# Designing a minibinder against aspartate aminotransferase

The target is aspartate aminotransferase from Actinomycetes, possibly a single domain of it.

Target sequence: MRSAKQYLTYVSSGPFQYAVAEALSLPDTYFAAFREDMLAKRDLLAAGLEEAGFQVFRPAGTYFITTDIRPLGAALSKEGDGFAFCRALPERAGVVAIPNAVFYDHREAGAPFVRFAFCKRLDVLTEAVARLKRLAP

Starting binder: GLEEYLEEFYKYFSNEELRDELQQYFAANVFGEEGGDVSVSEVKSAFESLAKKMKNKKVEEFKKALFSELGARGLPFISADKLMAIISLSFQ

The predicted pose of the binder on its target:
């Protein structure tokens, strides 16, 4: 930033420009700590999903958990239909998940595998786990 | 119906809800299971698709800011960890 010229016409918009620029300048240790925080949230959500009756695949991805929904039976949709399950989930449990088949271009069937993300505040994840446990027997 | 509901849904997302939606979308559509570096051009393509669906002013502003800064730095790749952290910091 040059001090020789300051003809600021601030037109509201730009907090993202500064936030992105600052974030890109952060040291690697910041991003390592961010990852560790996310892994703690992953472990919390994974445990909650298992308690709710999902089969959780391990090891999980860094930023998502893959599950099999078949142990839940027909709790939200017909058994094993991951698309129908994910379609119903936001309204019924306040949680968003994605059918795993969307990651494999050649897979269209209602595969029973569902991916959960956990990049949320801890209190939001805790409530989501409580709601998921209520959906399953 | 549900499609109409989802479109209106995005208009009223808080910063936290926008952050969560962006991060989940990239985790689902861009990142591999191990994380690691992802192509900036792939991130841009995925983000263009998401932004068209969301029709949200903050998402458009963030998209412009992100790719302006990545372009200014000439970065062909960005780590998944870095992209996720940038989203979190931008939508605090």
């Amino acid at each position: 930033m040059r001090s020789a010229k300051q003809y600021l016409t601030y037109v509201s918009s730009g907090p993202f420009q500064y936030a992105v620029a600052e974030a890109l300048s952060l040291p690697d240790t910041y991003f390592a700590a961010f990852r560790e925080d996310m892994l703690a949230k992953r472990d919390l959500l994974a445990a909650g999903l298992e308690e709710a009756g999902f089969q959780v695949f391990r090891p999980a991805g860094t930023y998502f958990i893959t599950t099999d929904i078949r142990p839940l039976g027909a709790a939200l949709s017909k058994e094993g239909d991951g698309f129908a399950f994910c379609r119903a989930l936001p309204e019924r449990a306040g949680v968003v998940a994605i059918p795993n088949a969307v990651f494999y271009d050649h897979r269209e069937a209602g595969a029973p595998f569902v991916r959960f993300a956990f990049c949320k505040r801890l209190d939001v994840l805790t409530e989501a786990v409580a709601r998921l446990k209520r959906l399953a027997p | 119906g549900l499609e109409e509901y989802l479109e209106e849904f995005y208009k009223y997302f808080s910063n936290e809800e926008l952050r969560d939606e962006l991060q989940q979308y990239f985790a689902a559509n861009v990142f591999g299971e191990e994380g690691g570096d992802v192509s900036v051009s792939e991130v841009k393509s995925a983000f263009e698709s998401l932004a068209k669906k969301m029709k949200n002013k903050k998402v458009e502003e963030f998209k412009k800011a992100l790719f302006s800064e990545l372009g200014a730095r000439g970065l062909p790749f960005i780590s998944a960890d870095k992209l996720m952290a940038i989203i979190s910091l931008s939508f605090q």

All structures and binding effects here are computed rather than measured, and the predictions may be mistaken.

1. With Q23E, N29R and L89I in place, the binder is predicted to bind the target less readily than the starting design. Binder Q23, in helix 2, rests against target C119, which the glutamate only grazes. The new R29 hydrogen-bonds to the backbone of target F103, and I89, in helix 5, keeps the leucine's contacts with target A23 and Y30. A charge beside C119 may be unwelcome, but the three effects cannot be separated. The starting design remains the current lead.

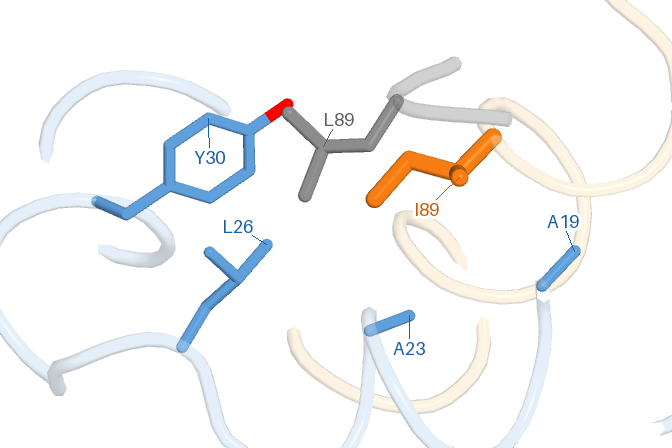
L89I near target A19, A23, L26 and Y30, with the old side chain in gray, the new one in orange and target residues in blue. In every panel, a dashed line is a polar contact in that particular model; a bond that most other predictions lack is treated as absent in the text.

2. The modelled consequence of K82M is preserved binding. The lysine, in helix 5, lies against target F31, and methionine keeps that contact while reaching target L24. Elsewhere, binder F31 loses touch with target Y63. Either long side chain seems able to cover this greasy spot, and the lead keeps K82.

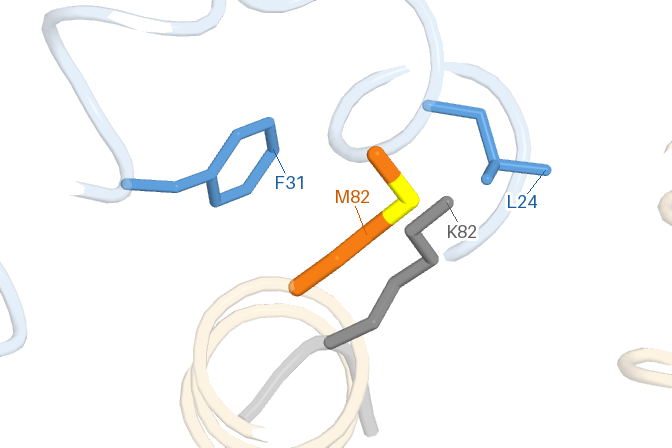
K82M with target L24 and F31.

3. Under N29E, predicted binding to the target is essentially unaffected. The asparagine in helix 2 only brushes target F103, and the glutamate is just as loosely engaged with target Y104 and R115. An acid near an arginine might look promising, but no salt bridge appears. The substitution is not kept.

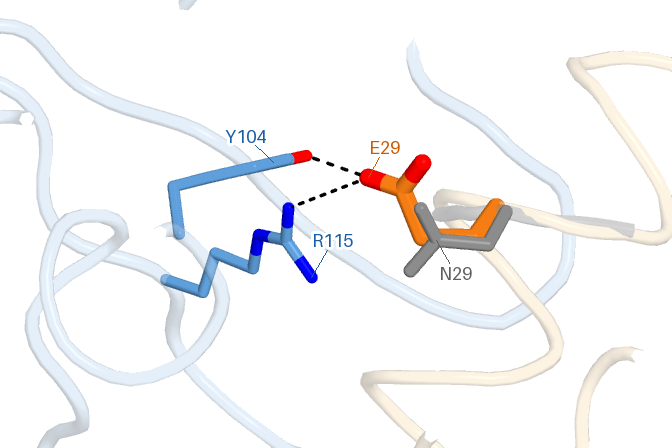
N29E beside target Y104 and R115, with the old binder laid onto the new pose.

4. Compared with the current lead, the binder carrying E21L shows a gain in predicted affinity. The glutamate, in helix 2, has no steady partner on the target, while leucine makes light contact with target I98. Helix 1 also engages, with binder L2 meeting target V102 and binder Y5 meeting target P99 and V102. Removing a charge beside this hydrophobic patch plausibly lets the surrounding surfaces settle together. This design becomes the lead.

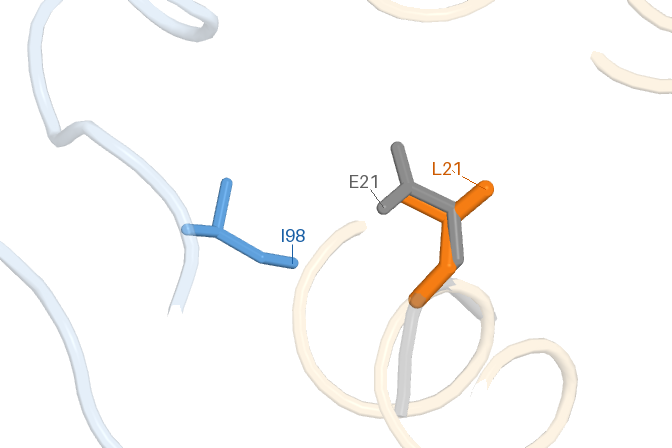
E21L beside target I98, with the old binder laid onto the new pose.

5. With G1R, F9L and A65K together, predicted binding goes down. At the binder's N-terminus, arginine loses the glycine's faint contact with target F83 and V102. Shrinking F9 in helix 1 gives up its contact with target R87, and binder L2 and Y5 both leave target V102. In helix 4, K65 touches target F16 and Q17 as alanine does, but the hydrogen bond from binder E69 to Q17 disappears. Either region could be responsible, and the lead is unchanged.

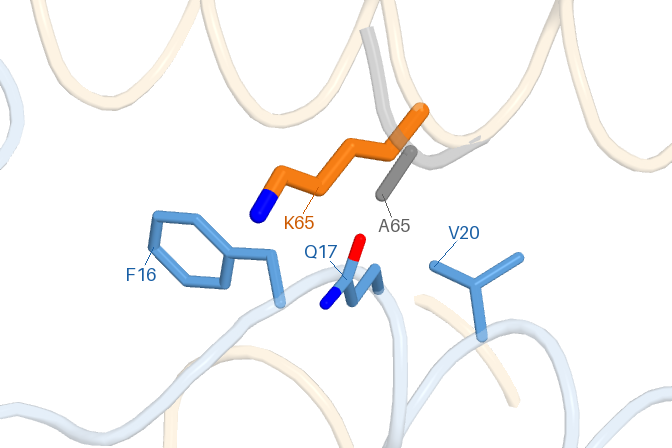
A65K with target F16, Q17 and V20.

6. When A80Q is introduced, modelled binding improves. Both the alanine and the glutamine, in helix 5, sit against target Y63, while binder A27 loses its contact with that tyrosine. The longer side chain may cover the ring better, though the contacts do not really explain the gain. Q80 joins L21 in the current lead.

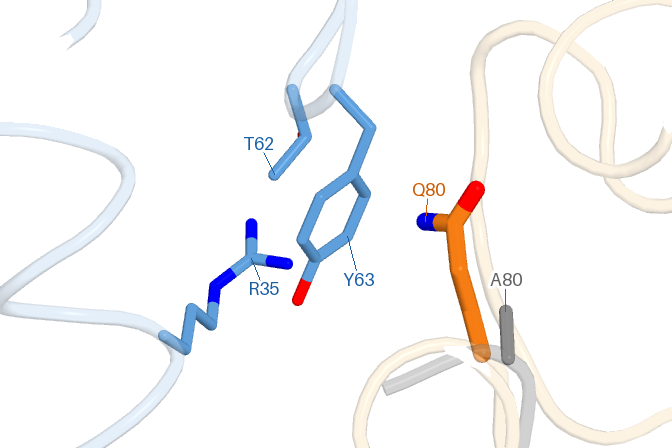
A80Q with target R35, T62 and Y63.

7. Given E61Y, E69H and A85I, the binder is expected to bind the target about as before. In helix 4, Y61 stays on target F16 and trades target S13 for S12. H69 preserves the glutamate's hydrogen bond to target Q17 and adds one to its backbone, although binder S68 loses its own bond to Q17. In helix 5, I85 adds target Y30 to the alanine's partners, F31 and F34. Gains and losses may cancel here, and none of these substitutions is kept.

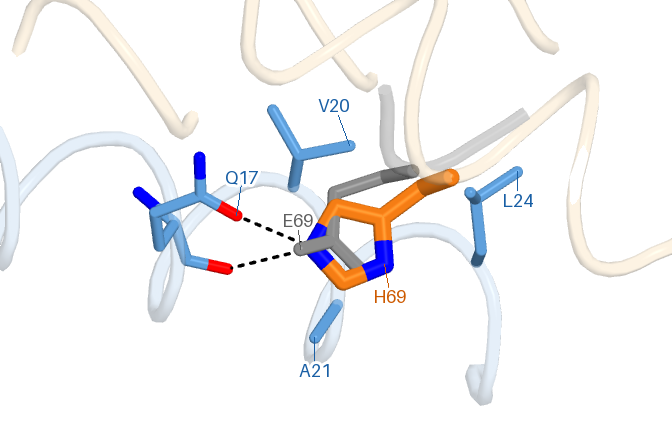
E69H with target Q17, V20, A21 and L24.

8. The predicted result of Y5V, F9S and D81E is weakened binding. Binder Y5 spreads across target F83, P99 and V102, whereas valine only skims target R87. Serine at 9 loses the phenylalanine's hold on R87. In helix 5, E81 keeps the aspartate's salt bridge to target R35 but lacks its hydrogen bond to target Y63. Both the lost aromatic surface and the longer acid are plausible causes, and the lead stays as it is.

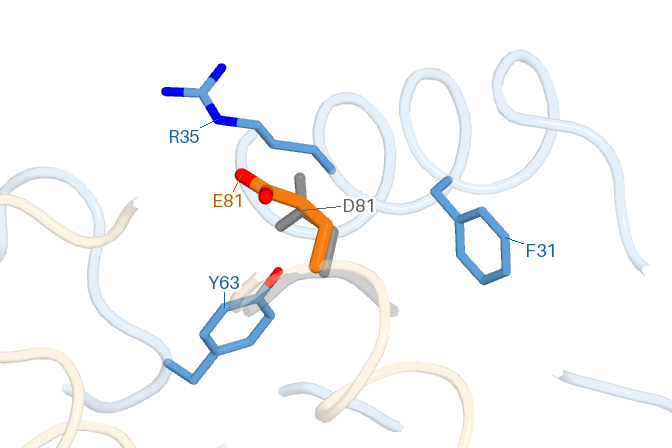
D81E with target F31, R35 and Y63.

9. Under Q23M, L70Y and S90I, computed binding to the target is better. M23 keeps the glutamine's place against target C119, and Y70, in helix 4, keeps the leucine's against target L24. I90, in helix 5, extends the serine's contact with target F16 to A19. Binder Q24 also gains a hydrogen bond to the backbone of target Y63 and a contact with target I98. Nonpolar side chains at 23 and 90 probably suit their nonpolar neighbors, but the credit belongs to the group. All three enter the current lead.

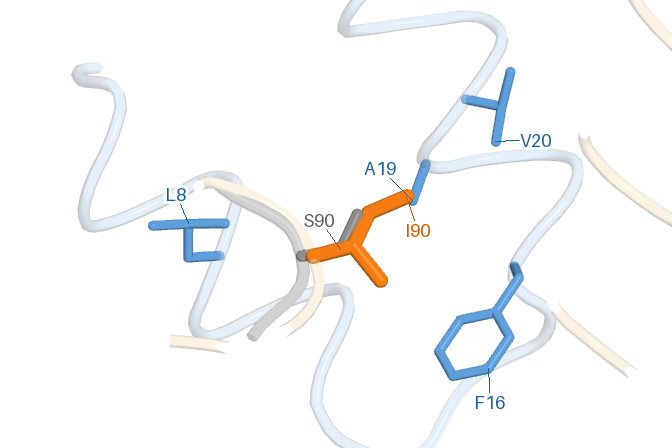
S90I with target L8, F16, A19 and V20.

10. Relative to the current lead, the binder carrying I86V shows no real change in predicted affinity. The isoleucine in helix 5 touches target L24, and valine touches both A23 and L24. Binder R73 also picks up a hydrogen bond to target S25. Either branched hydrophobic residue appears to fit, and the lead retains I86.

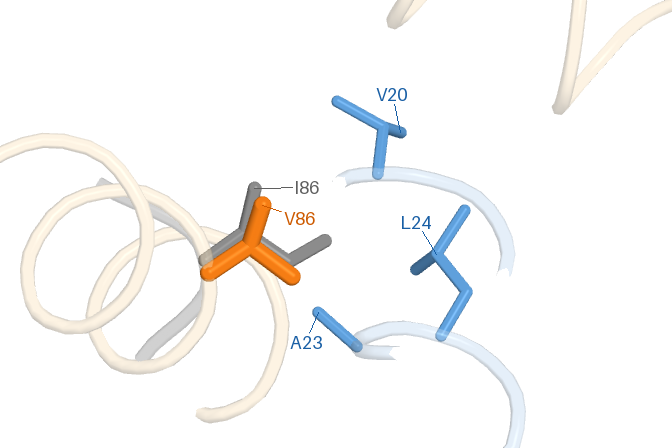
I86V with target V20, A23 and L24.

11. With F9R, F31P and I90A, predicted binding drops. Binder positions 9 and 31 have no steady target contact in the current lead or in this design. Alanine at 90 still meets target F16 but no longer reaches A19, and binder Q24 loses both target I98 and its hydrogen bond to the Y63 backbone. Reduced hydrophobic cover may matter, as may a proline distorting helix 2, which carries Q24. The design is set aside.

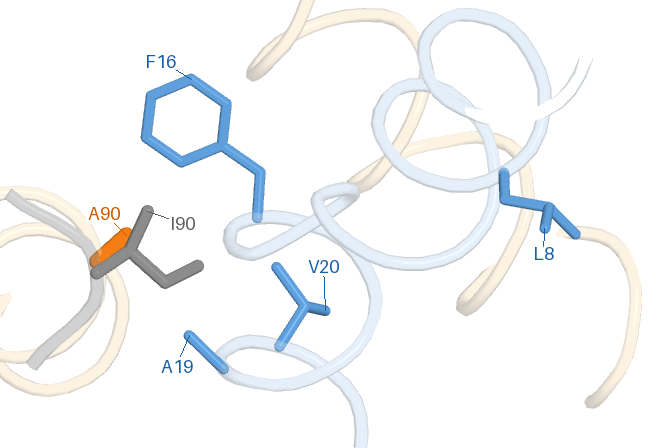
I90A with target L8, F16, A19 and V20.

12. When E33D, A85E and Q92M are combined, modelled binding suffers. The shorter D33, in a binder loop, loses the glutamate's contact with target P59, and position 92 stays clear of the target either way. E85 occupies the alanine's spot against target F31 and F34, placing a charge against aromatic rings, which is likely to be costly. Binder Q24 again loses its bond to the Y63 backbone. The lead does not change.

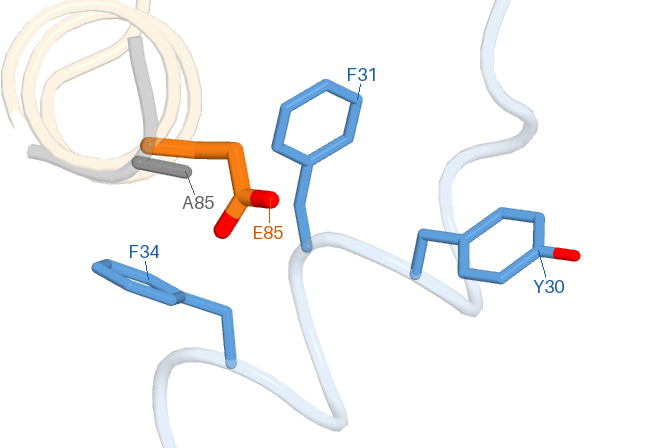
A85E with target Y30, F31 and F34.

13. Carrying K58Y, the binder is predicted to bind the target as readily as before. Lysine and tyrosine both lie against target F16 from helix 4, and smaller contact changes along helix 2 run in both directions. Putting an aromatic ring beside F16 brings no evident advantage, so K58 stays.

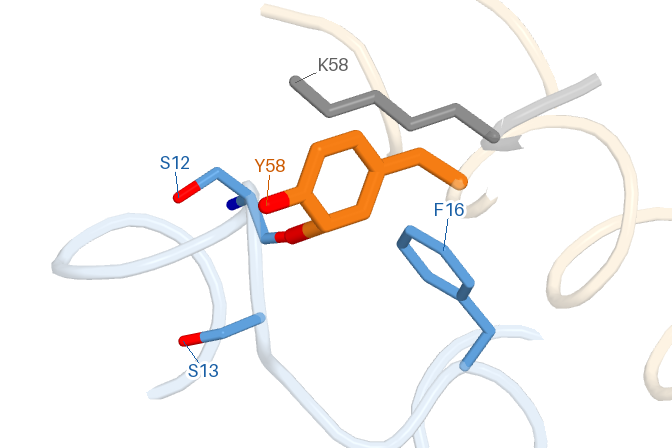
K58Y with target S12, S13 and F16.

14. The expected consequence of S88A is that binding holds steady. Serine and alanine, in helix 5, each touch target F34, and the other contacts are undisturbed. The hydroxyl therefore seems dispensable. The lead keeps its serine.

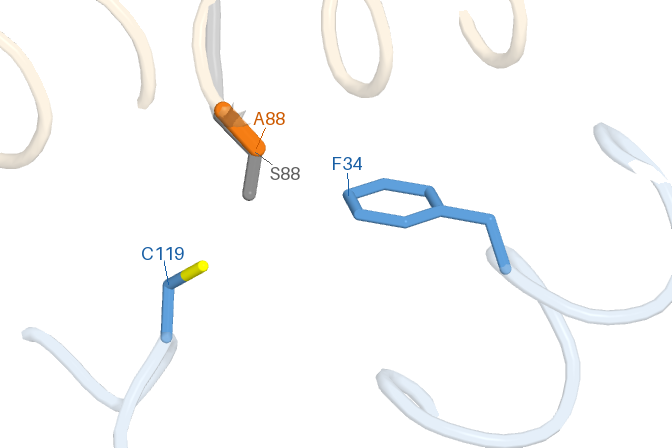
S88A with target F34 and C119.

15. Under K58Q, modelled binding is about the same. Glutamine takes over the lysine's contact with target F16, while binder N29 loses a hydrogen bond to target R115. With charged, aromatic and neutral polar residues all faring alike, position 58 looks permissive. The substitution is not carried forward.

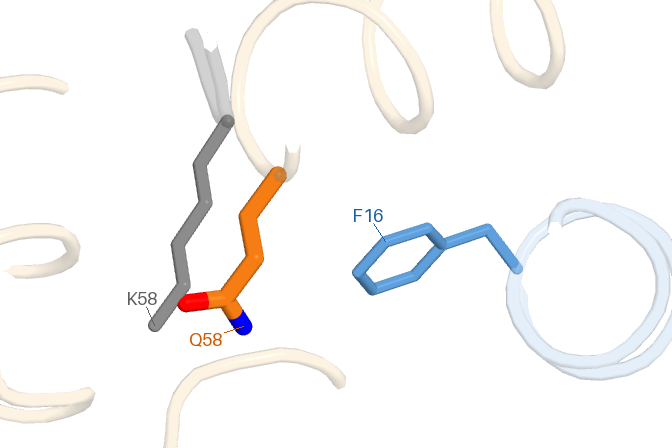
K58Q with target F16.

16. Against the current lead, the binder carrying A85I alone shows a loss of predicted affinity. Isoleucine again adds target Y30 to F31 and F34. Over in helix 2, however, binder Q24 loses its bond to the Y63 backbone, and binder A28 and N29 let go of target R115. Extra bulk in helix 5 may shift how helix 2 sits. The same substitution is part of the neutral design 7, so its cost may depend on the surrounding sequence or be offset there. A85 stays.

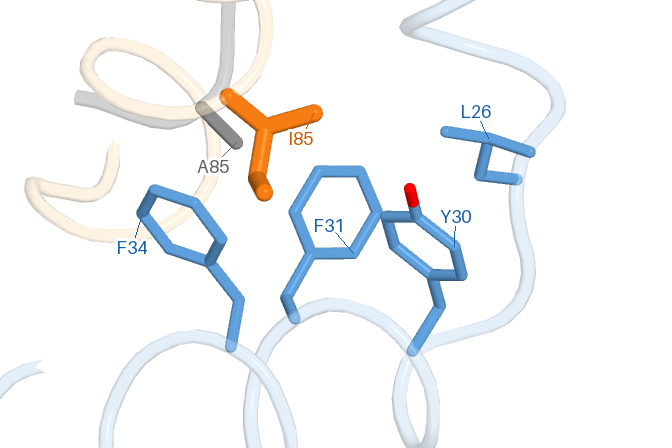
A85I with target L26, Y30, F31 and F34.

17. With R19N, D20Y and E69D, predicted binding falls sharply. In helix 2, N19 loses the arginine's hydrogen bond to the backbone of target C119. Y20 bonds to that backbone instead, but gives up the aspartate's salt bridge to target K120, and binder E16 loses its bridge to K120 too. In helix 4, the shorter D69 loses the hydrogen bond to target Q17 and the contacts with V20, A21 and L24. The whole binder shifts, probably because polar anchors in separate helices go at once. The lead is unchanged.

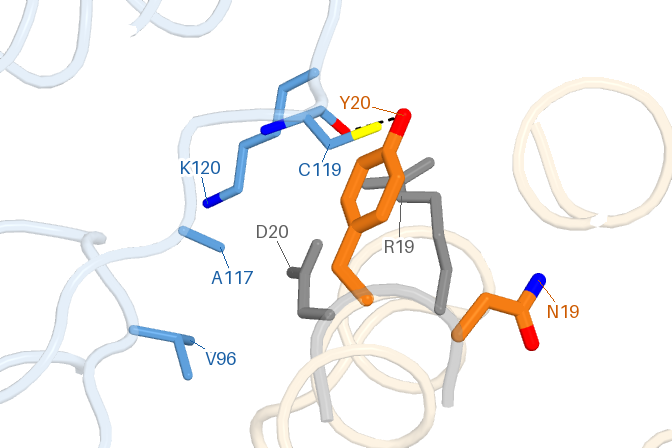
D20Y and R19N with target V96, A117, C119 and K120.

18. When L6F, L66S and I90V are made together, computed binding declines. Phenylalanine at 6, in helix 1, loses the leucine's contact with target V102. Position 66, in helix 4, only grazes target V20 as either residue, though serine might weaken the binder's own packing. V90 still reaches target F16 and A19, so it is not an obvious culprit. Binder Q24 loses its bond to the Y63 backbone, and the design is not kept.

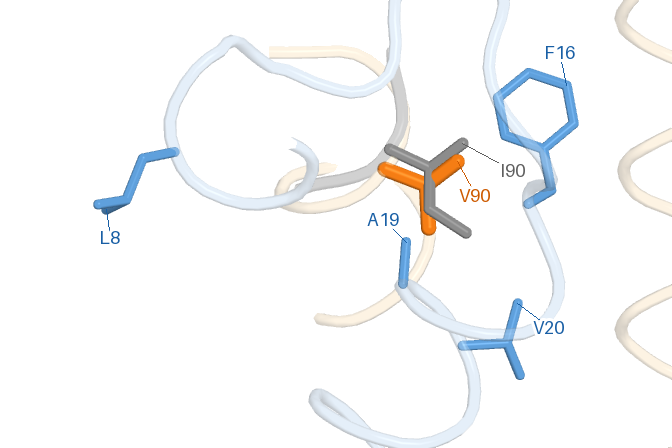
I90V with target L8, F16, A19 and V20.

The best design overall is design 9, which carries E21L, Q23M, L70Y, A80Q and S90I. Its predicted binding is far better than that of the start, and its interface is modelled with confidence.

Final binder: GLEEYLEEFYKYFSNEELRDLLMQYFAANVFGEEGGDVSVSEVKSAFESLAKKMKNKKVEEFKKALFSEYGARGLPFISQDKLMAIISLIFQ

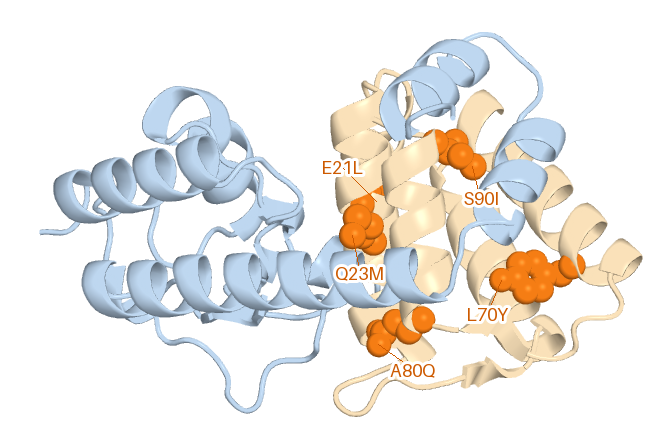
The whole final complex, with the target in pale blue, the binder in pale orange and side chains that differ from the start as orange spheres.

For this target, the predictions favor broad hydrophobic contact held in place by polar anchors. On helix 2, they favor leucine over glutamate at 21, beside target I98 and F103, and glutamine over alanine at 80 on helix 5, against target Y63. These are the individually isolated gains. M23 at target C119, Y70 at target L24 and I90 at target F16 and A19 are favored as a set. Binder Y5 and L6, over target F83 and V102, look worth keeping, as does F62 against target F16 and V20.

The likely polar anchors are binder E16 and D20 at target K120, R19 at the C119 backbone, D81 at target R35 and Y63, and a residue at 69 long enough to hydrogen-bond to target Q17. Binder Q24 also deserves attention, since its bond to the Y63 backbone appears in the best design and vanishes in several with weaker predicted binding.

The models tolerate the alternatives tried singly at binder positions 29, 58, 82, 86 and 88. They argue against bulk or charge at 85, where alanine fits against target F31 and F34, and against combinations that shrink the helix 1 aromatics or strip away several polar anchors at once.